A nanobody against an ArnR1-like winged helix-turn-helix protein

Our target is an ArnR1-like winged helix-turn-helix domain-containing protein from a Candidatus Lokiarchaeota archaeon, possibly just one domain of it: MEVYTPGFNKIKELIMNEILKFIGQRLEASSRRINEFVLELKNEKIKEDRAFELIDFTYSSPYSSQVDDLLFDMVRRCIVKETRNGYKLTSHGLELVSSL

Our starting binder is this nanobody: QVQLVESGGGLVQPGGSLRLSCAASGFIFSLATLSWVRQAPGEGFEWVSSISDDGVAYDGDSAKGRFTTSRDDAKNTLYLQMSNLQPEDTGVYYCATFIEEGLFSAEESWGQGTQVTVSS

In silico complex, binder last:
Amino acid sequence: MEVYTPGFNKIKELIMNEILKFIGQRLEASSRRINEFVLELKNEKIKEDRAFELIDFTYSSPYSSQVDDLLFDMVRRCIVKETRNGYKLTSHGLELVSSL
Amino acid sequence: QVQLVESGGGLVQPGGSLRLSCAASGFIFSLATLSWVRQAPGEGFEWVSSISDDGVAYDGDSAKGRFTTSRDDAKNTLYLQMSNLQPEDTGVYYCATFIEEGLFSAEESWGQGTQVTVSS
């Protein structure tokens, strides 16, 4: 369930952009690796912008339902596709990342 | 103004087939990502499939192996061919499009939906 907050929407777009770039630097990225990456990003950025506190991760392993929701939105928009081992960029996703 | 009009829904027996159509206007169809979304009675929306401007379709769990999504850019029409329908597939099926407004910003537009009922 998506919570409406203007600050979270801005963070959401930045995280999606960083996930897109992260996957684009690889042949494939697993959900676990993407979550670890976003946790690292949160820990770096929270010192500069407290809005990053809105990204919640589980204690037992690096998992965020918000990262999962972003990945699903990217799948539904044909930006990434799900594979057996994770996610890869589609042709559309490659076009988006190359315009960065 | 974006318009999406779904058609082809109806009542079918379990195991049956239907082909849904979505007639689109008010945007450059050939450049758009299009999708099918459905809503069962009393439930939330479920993504069925999407198809990119290059014609490659991506299926949600409910569509894999049973539904085929296609587009005809000359007719500005999106299709969903459904086979082996089951009562769980009952719901209103919506056509949607993403109109990109920036690198990471997209506006989603929806049609009015078409009813699919699978019942013996």
């Amino acid at each position: 369930m998506e919570v409406y907050t203007p600050g979270f929407n801005k963070i959401k777009e930045l995280i999606m952009n960083e996930i897109l770039k992260f996957i684009g630097q690889r042949l494939e990225a697993s959900s676990r690796r993407i979550n670890e990456f976003v946790l690292e990003l949160k820990n770096e950025k929270i010192k500069e912008d407290r809005a990053f506190e809105l990204i919640d991760f589980t204690y037992s392993s690096p998992y965020s339902s918000q990262v999962d929701d972003l990945l699903f939105d990217m799948v539904r928009r044909c930006i990434v596709k799900e594979t057996r081992n994770g996610y890869k960029l589609t042709s559309h996703g490659l076009e988006l990342v190359s315009s960065l | 103004q974006v318009q999406l009009v779904e058609s082809g829904g109806g009542l079918v027996q379990p195991g049956g087939s239907l082909r849904l159509s979505c007639a689109a206007s008010g945007f450059i169809f050939s450049l758009a990502t299009l999708s099918w979304v459905r809503q069962a009675p009393g439930e939330g929306f479920e993504w069925v499939s999407s198809i990119s401007d290059d014609g490659v379709a991506y299926d949600g769990d409910s569509a894999k192996g049973r539904f085929t999504t296609s587009r005809d850019d000359a007719k500005n029409t999106l299709y969903l061919q459904m086979s082996n329908l089951q009562p769980e597939d009952t719901g209103v099926y919506y056509c949607a499009t993403f109109i990109e407004e920036g690198l990471f910003s997209a506006e989603e537009s929806w049609g009015q939906g078409t009813q699919v009922t699978v019942s013996s």

All structures and binding outcomes here are computational estimates, and none has been measured. Residues are numbered sequentially along each chain, without an antibody numbering scheme.

The site is largely helical and centres on target residues R76, R77 and C78. The nanobody surrounds R76: S50 hydrogen-bonds to its backbone, E108 forms a salt bridge with it, and framework residue W47 and CDR3 residue F98 pack against it. CDR1 and CDR2 cover C78, while CDR3 reaches across to target N17, L20 and L100. We compare each mutant with the baseline, meaning the best design so far.

We begin with F104T and E108W, both in CDR3, and get a far poorer predicted binder. In the baseline, F104 lies against target N17, L20 and L100, and E108 pairs with R76. The mutant cannot be placed reliably on the target, so we can only infer that losing the ring, the charge or both is costly.

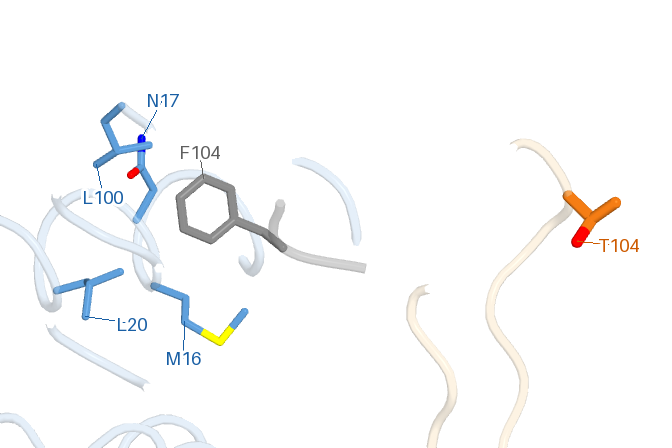
F104T overlaid on the baseline pose near target M16, N17, L20 and L100, with the old side chain gray, the new one orange and target residues blue. These views use one predicted model apiece and draw its polar contacts as dashes; only those that persist from model to model count as bonds in the text.

S50P with L103K also makes a far poorer predicted binder. Proline removes the CDR2 hydroxyl available to bond with the backbone of target R76, and lysine puts a charge where CDR3 touched the hydrophobic target L100. Either could explain why no convincing complex emerges.

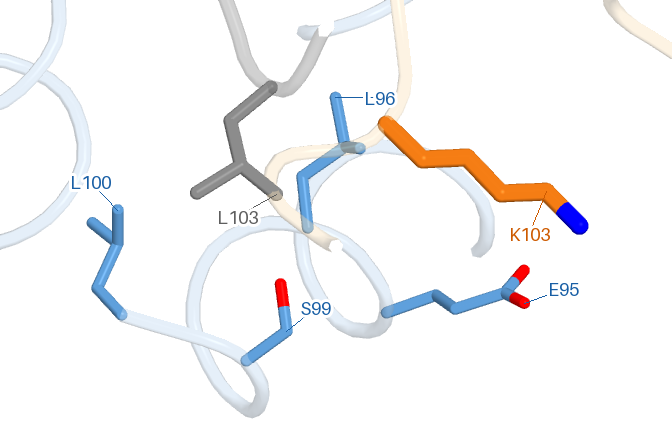
L103K near target E95, L96, S99 and L100.

The mutant carrying S50E and A106R is a poorer predicted binder. Glutamate cannot ordinarily donate a hydrogen bond to the target backbone as serine can. In CDR3, A106 only grazed target R77, and an arginine there might be repelled, although the mutant's position is too uncertain to tell.

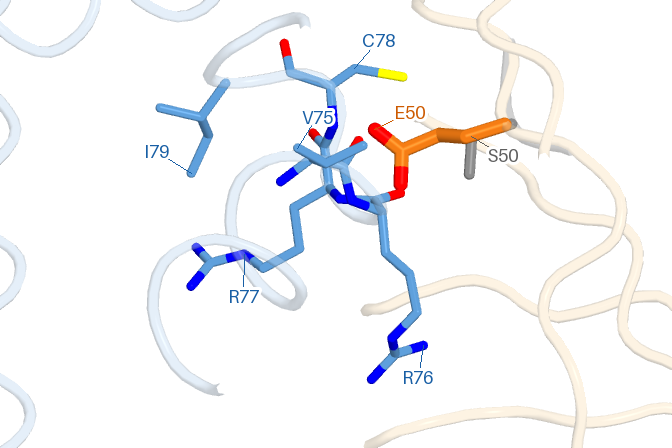
S50E overlaid on the baseline pose beside target V75 through I79.

Next come F98Q and E100L in CDR3, giving a much poorer predicted binder. F98 rested on target R76 and R77, whereas E100 hardly reached H92. Aromatic rings pack well against arginine, so losing this one is a plausible cause, but we have no trustworthy structure to check.

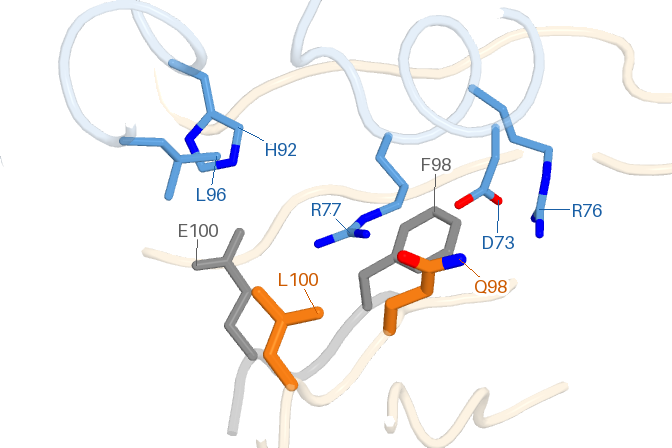
F98Q and E100L overlaid on the baseline pose with target R76, R77, H92 and L96.

Combining F98L, E100I and G102S in the same loop again yields a far poorer predicted binder. Its placement is unresolved. Leucine keeps a hydrophobic side chain where the ring met the target arginines, but that is not enough in this combination, which also removes the acid at binder position 100 and a glycine that had no lasting contact.

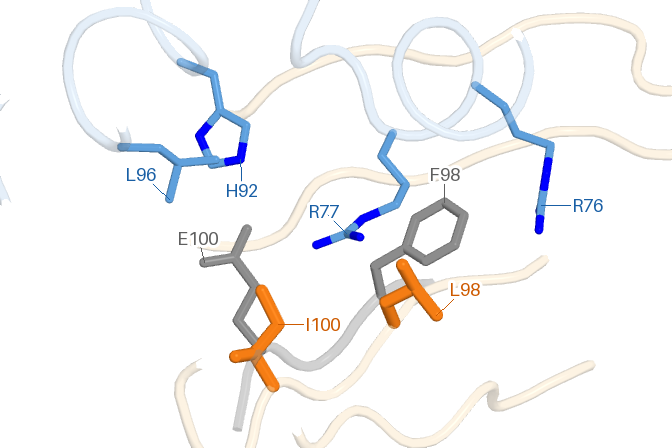
F98L and E100I overlaid on the baseline pose with target R76, R77, H92 and L96.

With T33V in CDR1, and S52A and V56D in CDR2, we get a better predicted binder. V33 keeps threonine's contacts with target R77 and C78 and adds H92, while A52 stays on C78. Binder position 56 makes no consistent contact before or after, and F104 gains target E13 while leaving L100. Shedding hydroxyls may suit the fairly nonpolar cysteine, though we cannot separate the three changes. All enter the baseline.

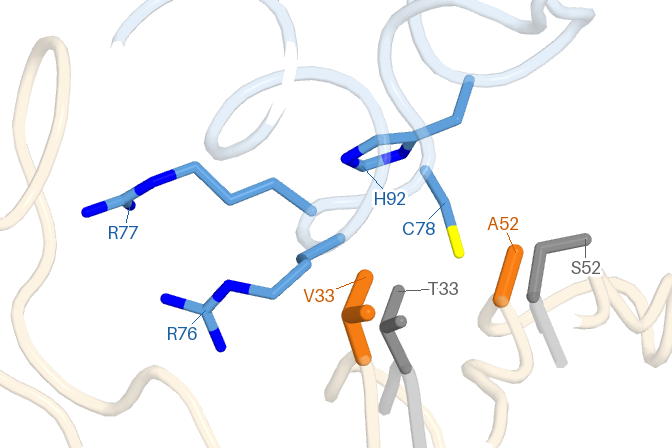
T33V and S52A beside target R76, R77, C78 and H92.

Against that baseline, the S50A, Y58F and F104L mutant is a far poorer predicted binder. Previously S50 bonded to target R76, Y58 in CDR2 covered C78, K81 and T90, and F104 met E13, M16 and N17. No dependable arrangement is found now. The missing serine hydroxyl is one suspect.

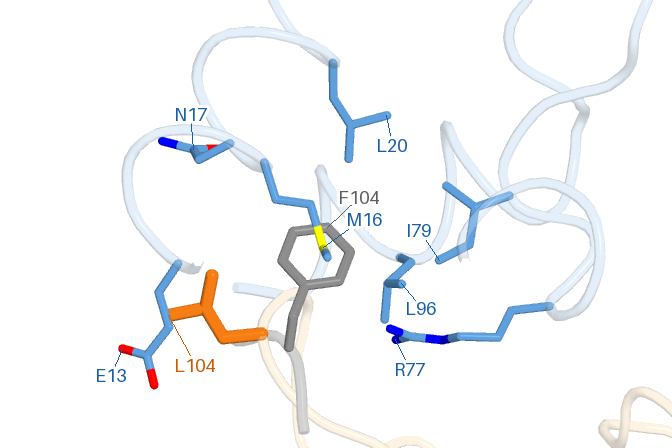
F104L near target E13, M16, N17 and L20.

F98Y together with E108T gives a poorer predicted binder. The tyrosine keeps contact with target R77 but loses R76, and the threonine offers no steady contact in place of the salt bridge. Both changes thus withdraw from R76, which suggests that this arginine matters.

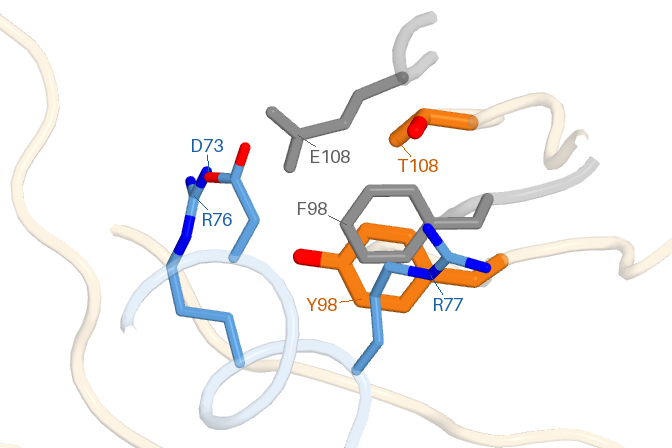
F98Y and E108T beside target D73, R76 and R77.

Now take S50V alone: it is a far poorer predicted binder. Here we can assign the loss to a single change. Valine replaces the hydroxyl beside the backbone of target R76 with a branched hydrocarbon, and the nanobody no longer finds a well-defined position. Its hydrogen bond, and perhaps its small size, seem to make serine valuable.

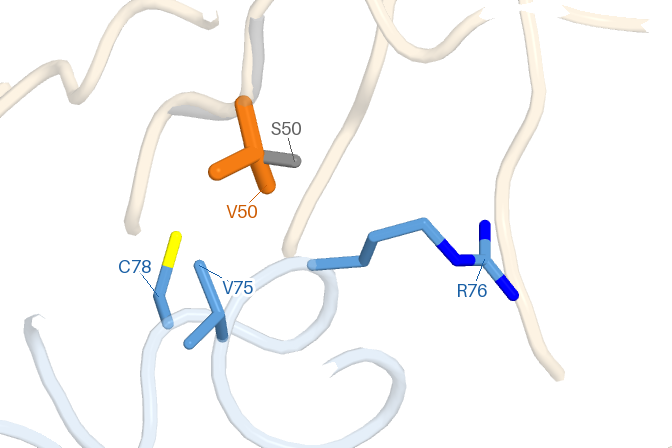
S50V overlaid on the baseline pose beside target V75, R76 and C78.

A poorer predicted binder also results from I51T in CDR2 and A106P in CDR3. The original residues only brushed target C78 and R77, respectively, and the mutant's placement is uncertain, so the contacts do not explain this result.

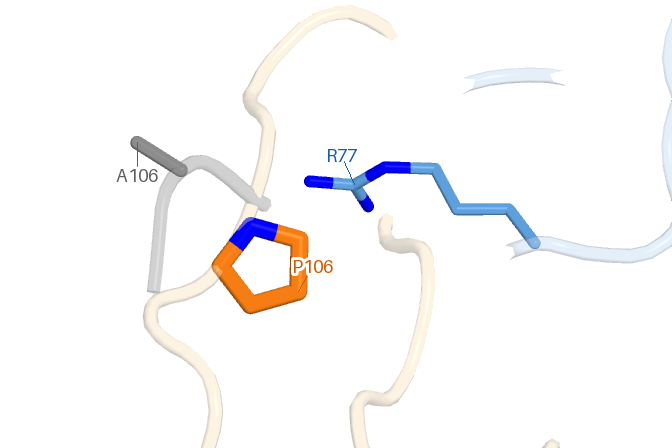
A106P overlaid on the baseline pose beside target R77.

V33Y with F104S makes a comparable predicted binder, and the baseline stays. Y33 gives up target R77 but keeps C78 and hydrogen-bonds to H92. S104 touches target K12 and E13 instead of E13, M16 and N17. Meanwhile binder E100 gains a salt bridge to R77 and a hydrogen bond to H92, and the backbone of binder L103 bonds to R77. Gains may offset losses, and in this setting the ring at 104 is dispensable.

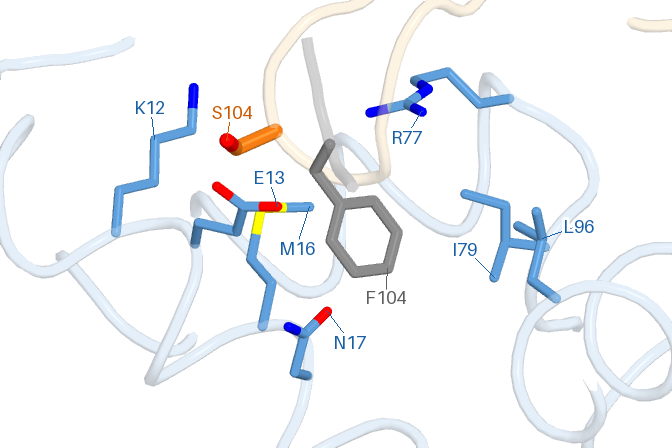
F104S near target K12, E13, M16 and N17.

Changing V33G, F104L and S105N together leaves a much poorer predicted binder. Glycine removes the side chain that lay against target R77, C78 and H92, and leucine reshapes the contact with E13, M16 and N17. Binder S105 had no regular partner. Lost packing is a reasonable guess, without a reliable complex to confirm it.

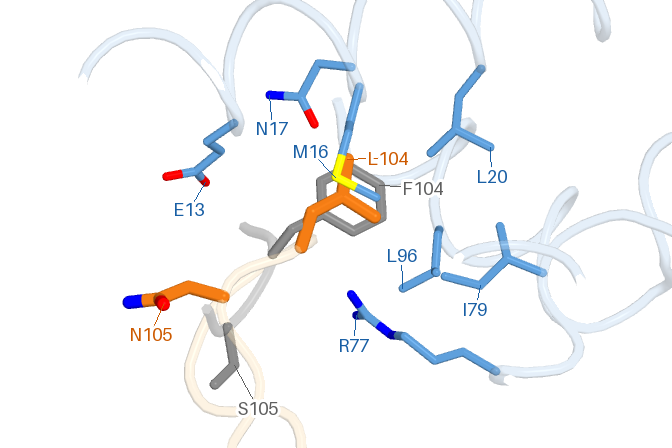
F104L and S105N near target E13, M16, N17 and R77.

The S105W and E108Y mutant is likewise a far poorer predicted binder. It adds bulk at a CDR3 position that was not engaging the target and removes the acid paired with target R76. We cannot say where the new rings sit, but neither can form that salt bridge.

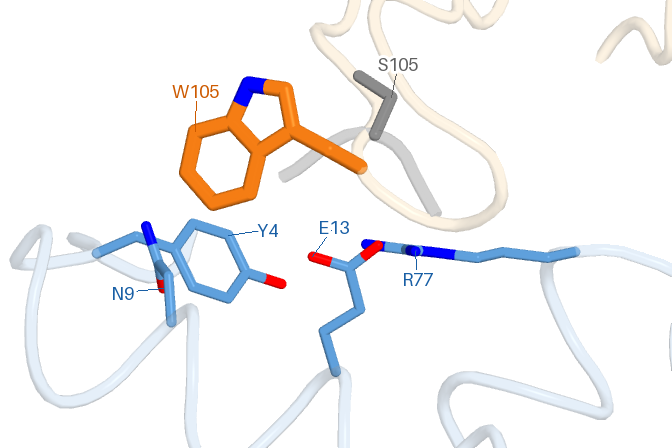
S105W near target Y4, N9, E13 and R77.

From S50I and E108D we get a far poorer predicted binder. Both alter partners of target R76, and no clear binding geometry remains. Aspartate keeps the charge with less reach, but isoleucine resembles the valine we saw at binder position 50 and could account for the loss by itself.

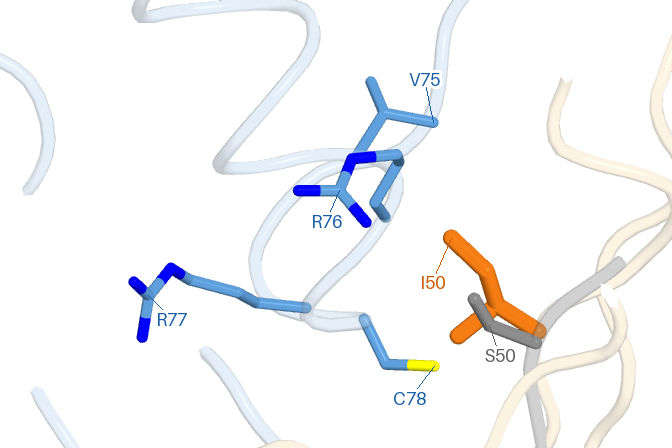
S50I overlaid on the baseline pose beside target V75 through C78.

L31G in CDR1 and G102S in CDR3 produce a better predicted binder. Neither position had a steady contact, and even now S102 only skims target R77 and L100. The gains appear nearby: binder E100 forms a salt bridge with target R77, while binder L103 bonds to R77 through its backbone and packs against L96. The changes may act indirectly, through loop shape. Both are carried forward.

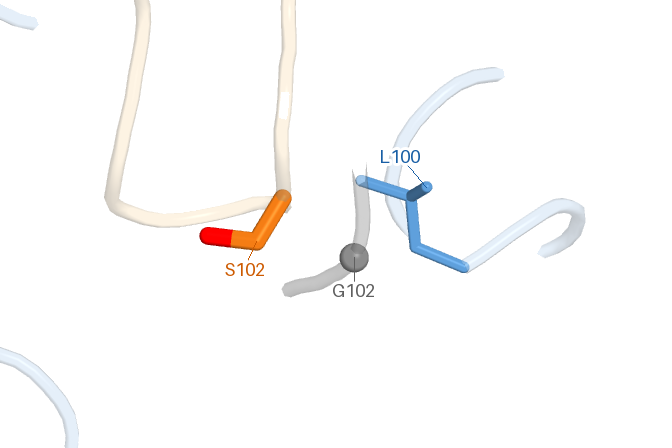
G102S near target L100.

A106V on its own is a better predicted binder and becomes the baseline. Where alanine scarcely reached target R77, valine packs against it, probably filling a small gap with its extra methyl groups. Binder E100 also gains a hydrogen bond to target H92, and binder S50 settles against R76.

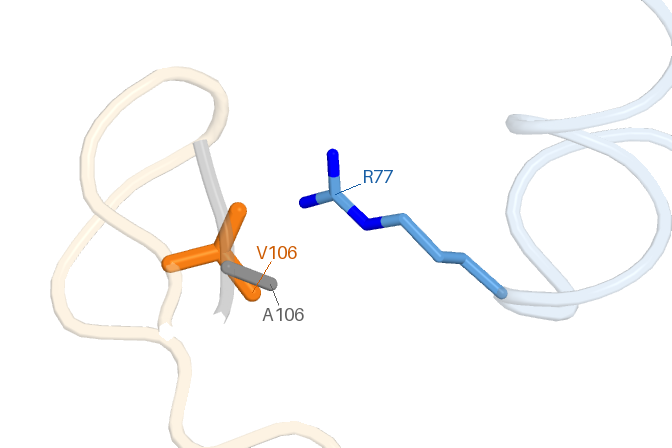
A106V beside target R77.

Pairing S50A with L103T gives a much poorer predicted binder. Alanine again removes the hydroxyl at target R76, while threonine is shorter and more polar than the leucine that lay on target M16 and L20. Both could hurt, and the modelled complex is too doubtful to distinguish them.

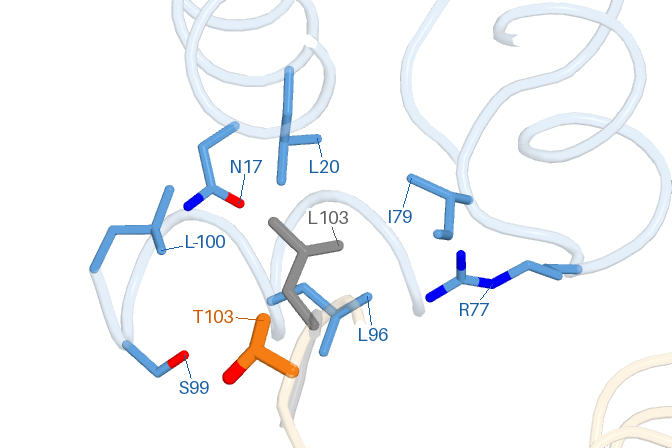
L103T near target N17, L20, R77, L96 and L100.

Y58F and F104V together make a better predicted binder, and we keep both. F58 retains tyrosine's contacts with target C78, K81 and T90, so they do not seem to need the hydroxyl. V104 touches target K12 and E13, leaving M16 and N17. Binder D56 now forms a salt bridge with K81, E100 packs against R77 and L103 reaches N17, although S50 loses its packing on R76. Since Y58F is acceptable here, S50A looks a likelier culprit in the earlier mutant that contained both.

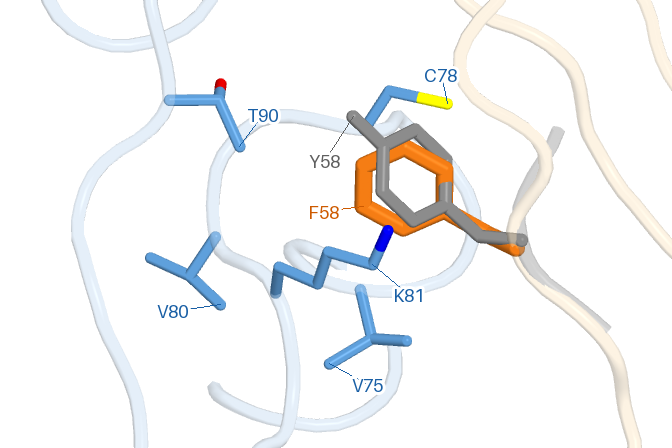
Y58F beside target C78, K81 and T90.

V33I with L103F is a poorer predicted binder. F103 keeps the backbone bond to target R77 and most of leucine's contacts, trading L100 for M74 and I79. I33, however, holds target C78 while losing R77 and H92, and binder E100 stops packing against R77 and L96. Binder D53 is no longer near the like-charged target E95, but that relief evidently does not compensate. The larger side chains may shift the overall fit.

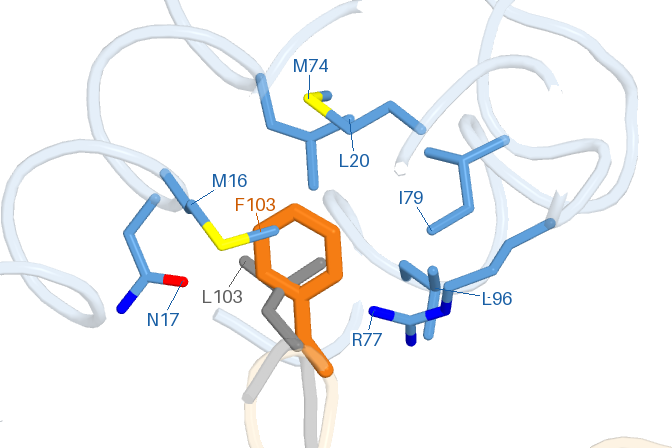
L103F among target M16, N17, L20, M74, I79 and L96.

The best design therefore carries L31G, T33V, S52A, V56D, Y58F, G102S, F104V and A106V, and is a far better predicted binder than the start: QVQLVESGGGLVQPGGSLRLSCAASGFIFSGAVLSWVRQAPGEGFEWVSSIADDGDAFDGDSAKGRFTTSRDDAKNTLYLQMSNLQPEDTGVYYCATFIEESLVSVEESWGQGTQVTVSS

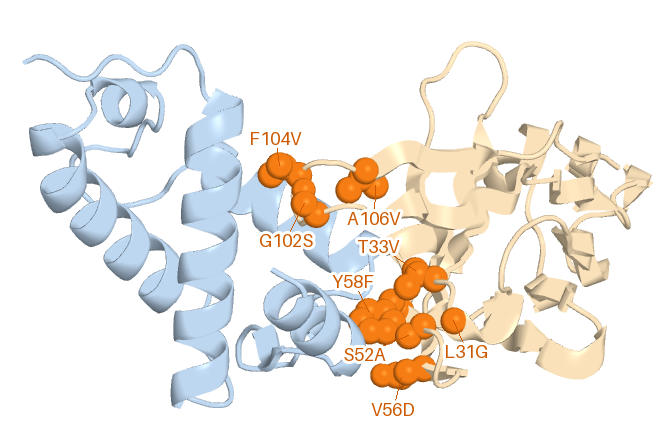
The whole final complex, with the target pale blue, the binder pale orange and side chains that differ from the start as orange spheres.

So what does this target want? The predictions favor a binder that encloses R76 and R77. Around target R76, that means a small hydrogen-bonding serine at binder position 50, glutamate at 108, and the aromatic F98 and W47, the latter never varied. Around target R77, it means glutamate at 100, valine at 106 and a backbone hydrogen bond from 103. Only S50 and V106 are supported by changes made alone.

Over target C78, the predictions favor the nonpolar V33, A52 and F58, with D56 nearby to meet target K81. Leucine at binder position 103 suits the hydrophobic patch of M16, L20, L96 and L100, while 104 can be small. They argue most strongly against replacing S50 and, on the evidence of combined changes, against replacing F98 or E108 or putting a polar or charged side chain at 103.